# Side-chain changes in a minibinder against a HypC/HybG/HupF family chaperone

The binder covers one face of the C-terminal helix of a bacterial HypC/HybG/HupF family hydrogenase formation chaperone, along with the adjoining strands and N-terminus. This surface is a nonpolar stripe bordered by acidic and amide side chains.

Target sequence: MCLAIPGKIISFEHLKDSPLMAKVSFGGIVKSVCMDWLPDSQVGDYVMVHVGYAISKVDEDEAEETLRLVKEMENQLNNDLNNN

Starting binder, a three-helix protein of 68 residues: SGEERMLSLLRRVSPKHLEWVYSYMGEKFDEKYEELKAQGASEEKLEELRRMKRAFLREAERLIRAAQ

The two are predicted to dock like this:
Amino acid sequence: MCLAIPGKIISFEHLKDSPLMAKVSFGGIVKSVCMDWLPDSQVGDYVMVHVGYAISKVDEDEAEETLRLVKEMENQLNNDLNNN
Amino acid sequence: SGEERMLSLLRRVSPKHLEWVYSYMGEKFDEKYEELKAQGASEEKLEELRRMKRAFLREAERLIRAAQ
Repeated sequence: MCLAIPGKIISFEHLKDSPLMAKVSFGGIVKSVCMDWLPDSQVGDYVMVHVGYAISKVDEDEAEETLRLVKEMENQLNNDLNNN
Repeated sequence: SGEERMLSLLRRVSPKHLEWVYSYMGEKFDEKYEELKAQGASEEKLEELRRMKRAFLREAERLIRAAQ
């Protein structure tokens, strides 16, 4: 089962007729995502992405806080279980 | 403890993102396990990681169900 991932729209790609595509950043990784289901989206919006499609907008503050918390979890994992 | 810190952070995650965090961190635990194993970590250290992963995922599942 694929899980939705929060990503930030950084630019729109203006290619051909359709579909509308955007570059979306997922914690430093950038991928092209179809925006056809969220045509009112703007650069800077956070979206949940599933199977190459943006499926919903998410609150910016919530998305940023979640990414921050996950970074801290990764840091904790590395700090506690390193060979030090 | 590191387990307590991990669970504290998890409890602050928005319910809307818990399923993603569950999957993402599950993969990170597995990656760390393989890293430590390749480095020759003791079985005790590897078991500690497995316990931490299990505790984390069980708590995430509980929070996901509580939010439904």

All structures and effects of sequence changes are inferred from computation, not measured. Each design is made from the best one so far, called the template.

## The target helix and neighboring strands

Design 1 is Arg12→Ala/Glu19→Lys/Lys32→Arg. Binder Arg12 pairs with target Glu65, Glu19 touches target Leu3, and Lys32 hydrogen-bonds to target Asn78 and Asn82. The predicted result, in summary, is a neutral change. Of these contacts only the Asn82 bond survives, suggesting that the others are dispensable.

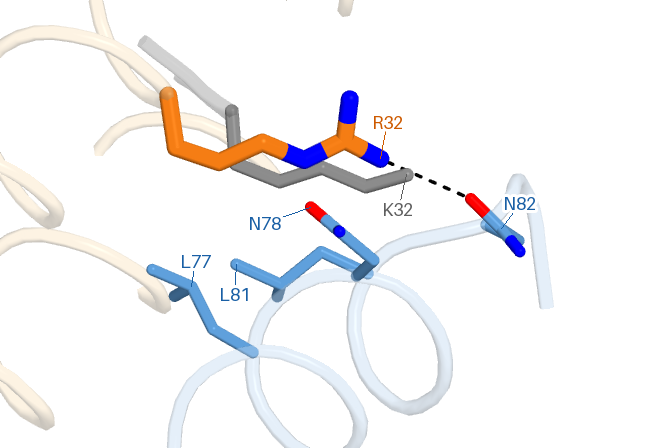
Lys32→Arg, with the old side chain gray, the new one orange, and target Leu77, Asn78, Leu81 and Asn82 blue. These views use one predicted model apiece and draw its polar contacts as dashes; the discussion ignores those that don't recur across predictions.

Design 2, Val13→Ala/Leu36→Thr/Phe56→Met, alters residues resting on target Leu69, Leu81 and Met73, respectively. If tested, it is expected to come out behind the template. Met56 keeps its partner, but Ala13 and Thr36 largely lose theirs, so thinner nonpolar coverage may be responsible.

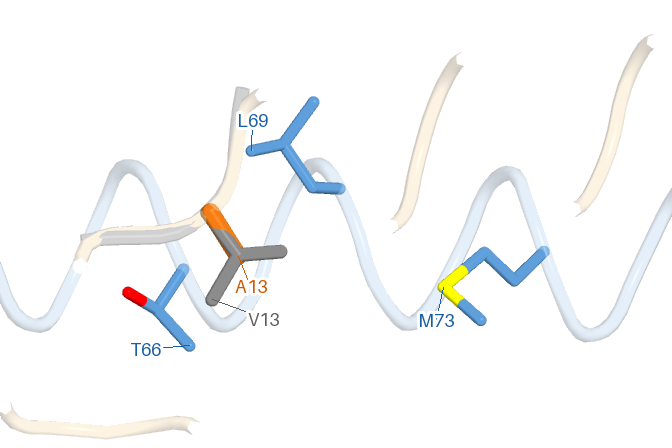
Val13→Ala beside target Thr66, Leu69 and Met73.

Design 3 is Arg5→Tyr/Val21→Arg/Lys32→Glu. Binder Arg5 pairs with target Glu72, Val21 covers target Val70 and Met73, and Lys32 lies along target Leu77 and Leu81. Predicted binding drops sharply, and no reliable complex emerges. A long, charged side chain at the nonpolar site of Val21 is a plausible cause, though it is not isolated.

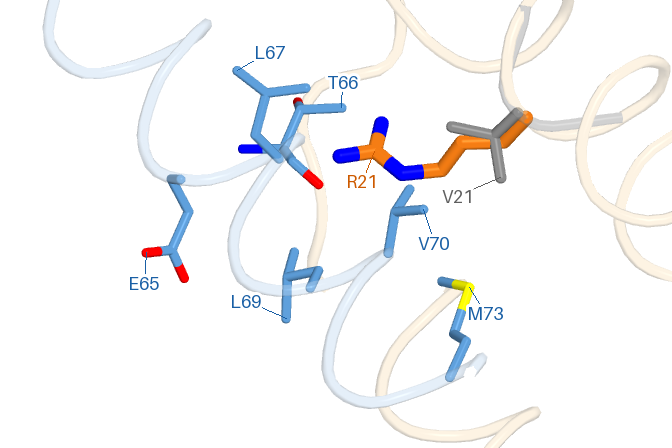
Val21→Arg, laid onto the earlier pose, near target Leu69, Val70 and Met73.

Design 4, His17→Phe/Met25→Ile, alters binder helix 2. His17 touches target Met48 and Glu62 and hydrogen-bonds to target Thr66, while Met25 meets target Met73. The pair seems favorable to predicted binding and enters the template. Ile25 keeps the same partner, whereas Phe17 additionally reaches target Pro6, Val58 and Ala63. Filling this pocket between strands and helix probably outweighs the lost hydrogen bond.

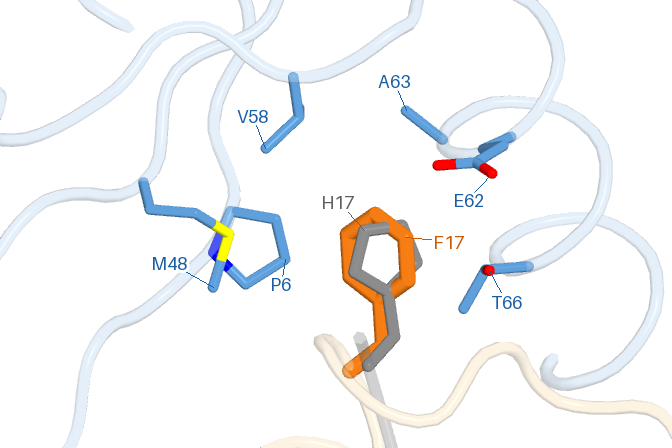
His17→Phe among target Pro6, Met48, Val58 and Ala63.

Design 5 is Leu49→Val/Leu57→Met, in binder helix 3, where Leu49 touches target Leu81 and Leu57 has no lasting partner. In summary, the prediction is neutral, and the template stands. Val49 still reaches Leu81, so a shorter branched side chain apparently suffices.

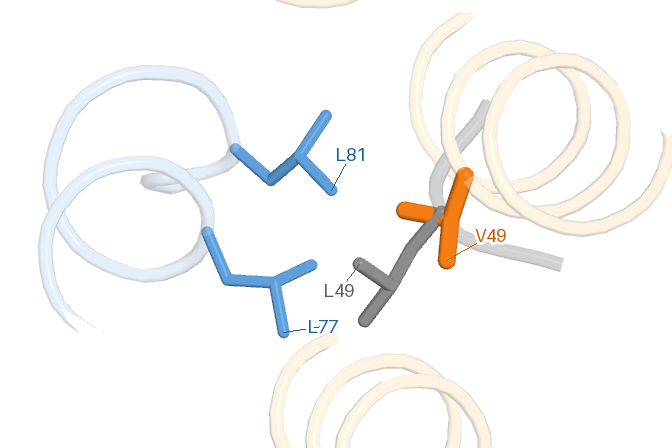
Leu49→Val near target Leu77 and Leu81.

Design 6 is Leu9→Ile/Arg12→Phe/Lys45→Arg. Binder Leu9 touches target Glu72 and Met73, Arg12 meets target Glu65 and Leu69, and Lys45 bonds to the backbone of target Asn84. It is predicted to fall behind the template if tested. Ile9 adds Leu69, Phe12 only grazes it and cannot form the salt bridge, and Arg45 shifts to target Leu81. Design 1 tolerates losing that bridge, so the contacts give no clear explanation.

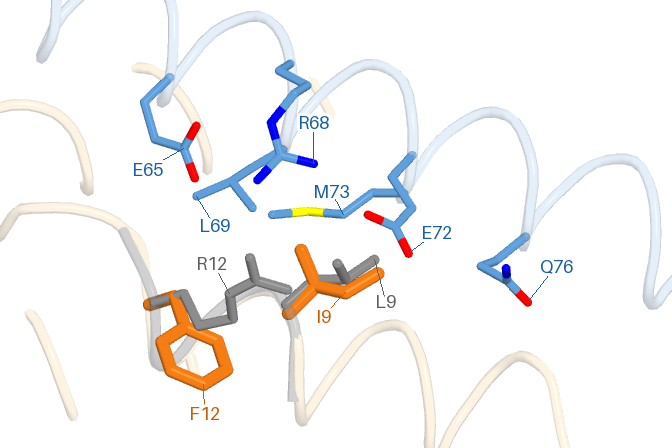
Leu9→Ile/Arg12→Phe facing target Glu65, Leu69, Glu72 and Met73.

## The strand–helix pocket and its flanks

Design 7 is Leu10→Phe/Phe17→Pro/Lys28→Arg. Binder Leu10 brushes target Met73, Phe17 fills the pocket, and Lys28 rests on target Glu74. Modelled binding falls steeply, leaving the binder's placement uncertain. Proline probably cannot fill the space that the phenyl ring occupies.

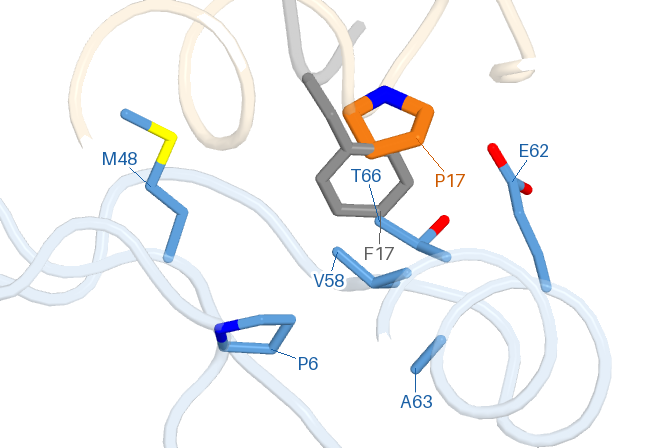
Phe17→Pro with target Pro6, Met48, Val58 and Thr66.

Design 8 is Arg12→Met/Val13→Glu/Lys45→Trp. Binder Arg12 and Lys45 engage target Glu65 and Asn84, and the loop residue Val13 skims target Thr66, Leu69 and Met73. The set seems strongly unfavorable to predicted binding. No dependable pose results; a carboxylate beside the nonpolar stripe, or an indole crowding the target's tail, could contribute.

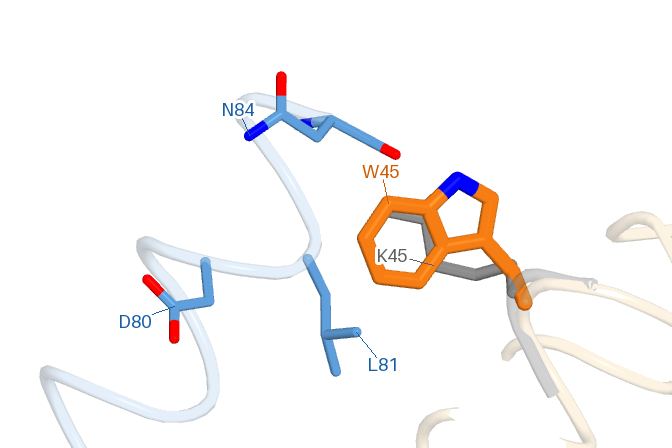
Lys45→Trp, laid onto the earlier pose, near target Asp80, Leu81 and Asn84.

Design 9, Phe17→Thr/Trp20→His, replaces the binder's pocket residue and the indole spanning target Ile5, Pro6, Leu67 and Val70. The computed verdict is a large setback. The binder cannot be placed reliably, probably because smaller, more polar side chains leave this hydrophobic patch uncovered.

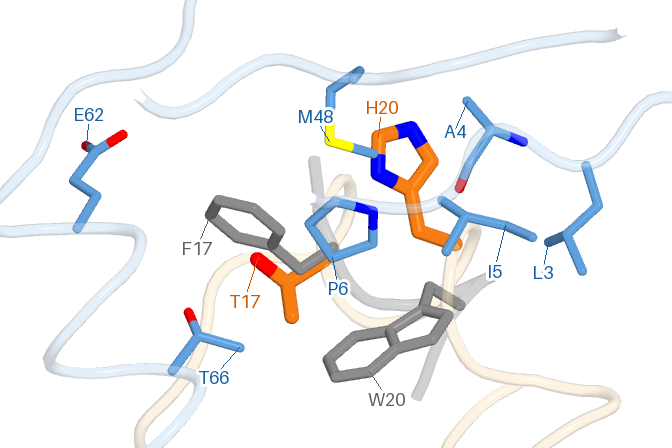
Phe17→Thr/Trp20→His, laid onto the earlier pose, by target Ile5, Pro6, Met48 and Thr66.

Design 10 is Gly2→His/Met6→Leu/Lys16→Pro. The backbone of binder Gly2 bonds to target Asp80, Met6 touches target Met73, Gln76 and Leu77, and Lys16 pairs with target Glu62. It is expected to come out ahead in a test, and becomes the template. His2 both bonds to and leans on Asp80, Leu6 keeps Met73 and Gln76, and Pro16 gives up the salt bridge. The added histidine contact may help, as may a proline steadying the start of helix 2.

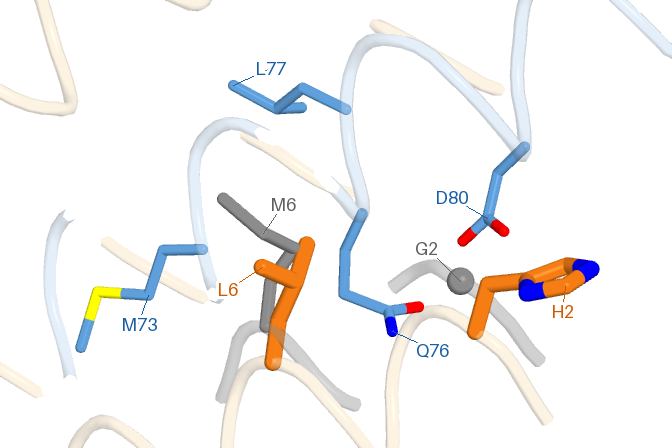
Gly2→His/Met6→Leu against target Met73, Gln76, Leu77 and Asp80.

Design 11 is Ser14→Gln/Phe17→Trp/Lys45→Asn. Binder Ser14 touches target Glu62, Phe17 occupies the pocket, and Lys45 now bonds to the backbone of target Asp80 and Leu81. Predicted binding drops. Trp17 retains the pocket contacts and bonds to Glu62, but binder Trp20 loses target Ile5, and Gln14 and Asn45 make only marginal contact. The larger ring may displace its neighbor.

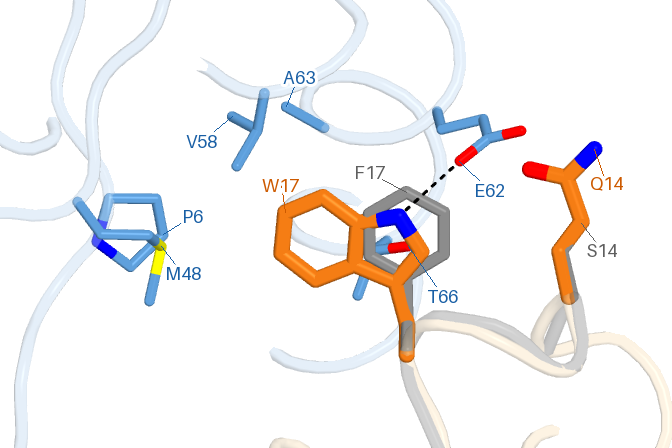
Ser14→Gln/Phe17→Trp near target Met48, Glu62 and Thr66, with the old binder laid onto the new pose.

Design 12 is Leu9→Asp/Met52→Phe. Binder Leu9 lies against target Glu72 and Met73, and Met52 grazes target Leu81. The pair seems inconsequential for predicted binding and is not kept. Asp9 touches target Leu69 and Met73 despite the like charge of Glu72 nearby, perhaps because this position is partly exposed to solvent.

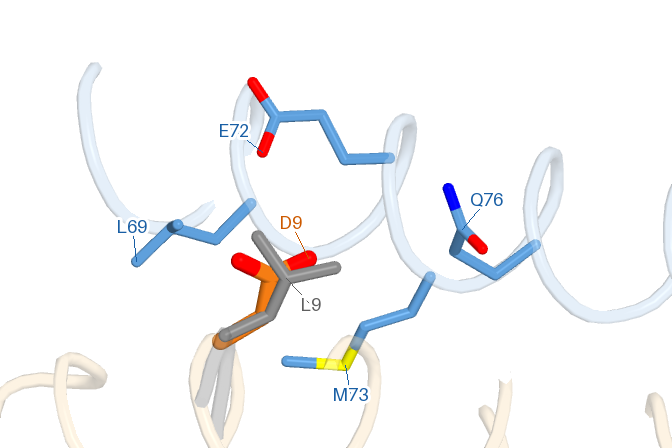
Leu9→Asp beside target Leu69, Glu72 and Met73.

Design 13 is Leu6→His/Phe17→Tyr/Lys28→Arg. Besides the pocket residue, it alters binder Leu6, on target Met73 and Gln76, and Lys28, on target Glu74. In sum, a large setback is predicted. His6 and Arg28 keep those partners, but Tyr17 loses target Pro6, Val58 and Ala63. The nonpolar pocket may exclude its hydroxyl.

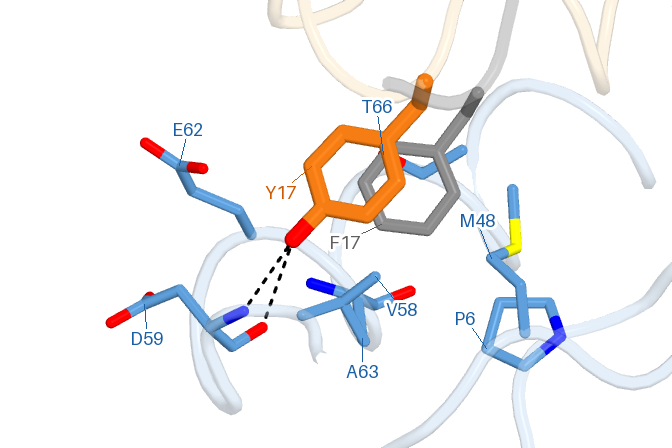
Phe17→Tyr with target Pro6, Met48, Val58 and Ala63.

Design 14, Phe17→Trp/Lys45→Tyr/Leu49→Gly, changes the pocket residue and two helix 3 residues touching target Leu81. If tested, it is expected to trail the template. Trp17 again bonds to target Glu62, while binder Trp20 loses target Leu67. Tyr45 bonds to target Asp80, and Gly49 has no stable contact. Pocket crowding and glycine's poor helix propensity are both possible causes.

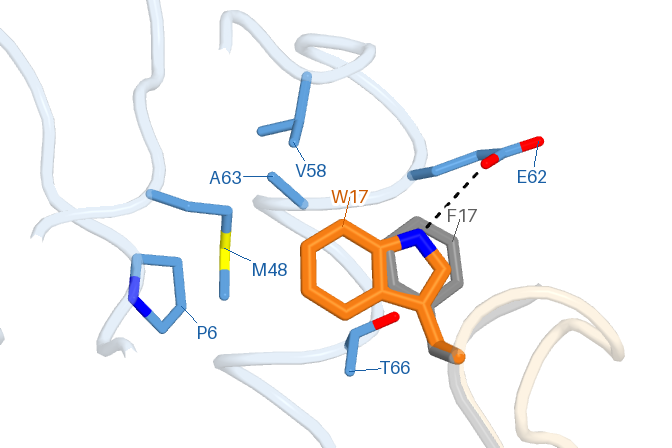
Phe17→Trp near target Pro6, Met48 and Glu62, with the old binder laid onto the new pose.

## The acidic border and nonpolar stripe

Design 15 is Arg5→Glu/Ser14→Lys/Tyr24→His. Binder Arg5 meets target Glu72 and Gln76, Ser14 touches target Glu62, and Tyr24 covers target Val70 while bonding to target Glu74. Predicted binding rises, and this becomes the template. Glu5 keeps only Gln76, Lys14 touches Glu62, and His24 keeps only the hydrogen bond. These contacts do not explain the gain, although lysine may complement the acidic surroundings.

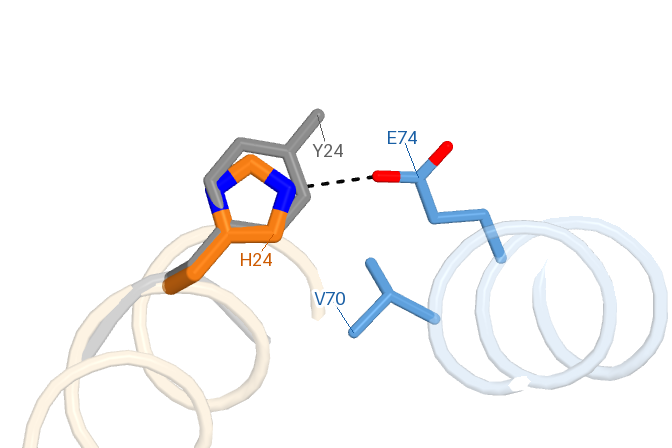
Tyr24→His beside target Val70 and Glu74.

Design 16, Phe17→Tyr/Phe29→Pro, replaces binder rings lying in the pocket and on target Leu77. It appears highly unfavorable to modelled binding. Tyr17 again misses target Pro6 and Val58, consistent with a poorly accommodated hydroxyl. Pro29 loses Leu77 and probably distorts the middle of helix 2.

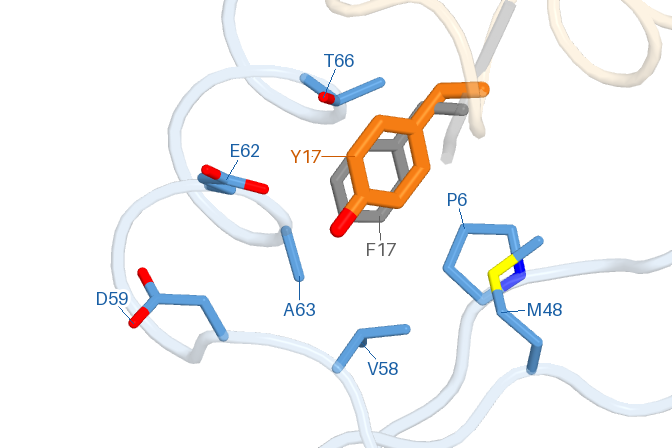
Phe17→Tyr among target Pro6, Met48, Val58 and Thr66.

Design 17 is Lys14→Ile/Trp20→Met. Binder Lys14 touches target Glu62, and Trp20 now spans target Leu3, Ile5, Pro6, Thr66, Leu67 and Val70. The prediction amounts to a major setback, with no trustworthy pose. A flexible methionine probably cannot bridge strand and helix as the broad indole does, though Ile14 may contribute.

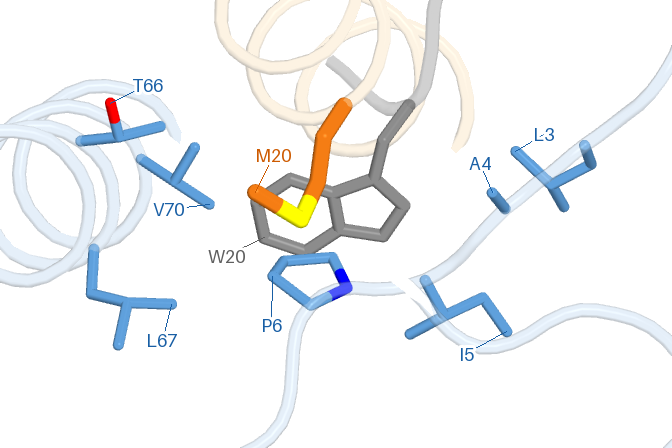
Trp20→Met, laid onto the earlier pose, near target Ile5, Pro6, Leu67 and Val70.

Design 18 is Tyr22→Lys/His24→Tyr/Glu27→Asp. Binder Tyr22 touches target Met1, His24 bonds to target Glu74, and Glu27 has no regular partner. It is predicted to test level with the template, which stays. Lys22 loses Met1, while Tyr24 regains target Val70 and keeps the bond, suggesting that either ring can serve at position 24.

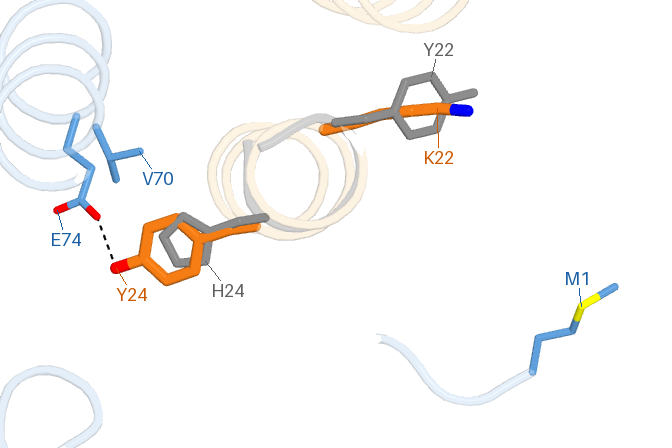
Tyr22→Lys/His24→Tyr with target Met1, Val70 and Glu74.

Design 19, Glu5→Pro/Leu36→Phe, alters residues touching target Gln76 and Leu81, respectively. Computed binding stays level, and neither change is kept. Phe36 adds target Asn82, but Pro5 scarcely reaches Gln76 and binder His2 loses its hydrogen bonds, so gains and losses may cancel.

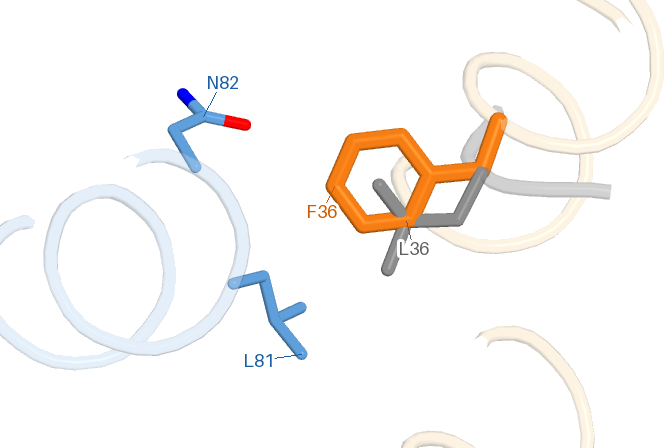
Leu36→Phe beside target Leu81 and Asn82.

## The whole interface

Design 15 is the best overall and is predicted to bind far better than the starting binder. It carries His17→Phe/Met25→Ile, Gly2→His/Met6→Leu/Lys16→Pro and Arg5→Glu/Ser14→Lys/Tyr24→His.

Final binder: SHEEELLSLLRRVKPPFLEWVYSHIGEKFDEKYEELKAQGASEEKLEELRRMKRAFLREAERLIRAAQ

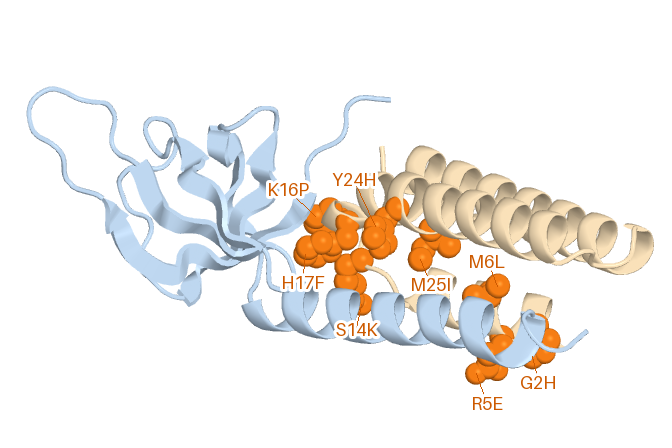
The final complex, with the target pale blue, the binder pale orange, and side chains that differ from the start as orange spheres.

Because changes always come in groups, preferences at single positions are inferences. The predictions chiefly favor two aromatic anchors on binder helix 2: Phe17 in the pocket lined by target Pro6, Met48, Val58 and Ala63, and Trp20 between the target's N-terminal strand and its helix. They also favor nonpolar side chains at binder positions 6, 21, 25 and 56 around target Met73, and at 29, 36 and 49 along target Leu77 and Leu81. At the border, hydrogen-bonding rings at binder positions 2 and 24 suit target Asp80 and Glu74, while individual salt bridges appear expendable.

The predictions disfavor designs with tyrosine, tryptophan, threonine or proline at binder position 17, a smaller residue at 20, or a charge at 13 or 21. Proline is accommodated near helix starts, at 5 and 16, but designs with proline at 29 or glycine at 49 are predicted to bind less well.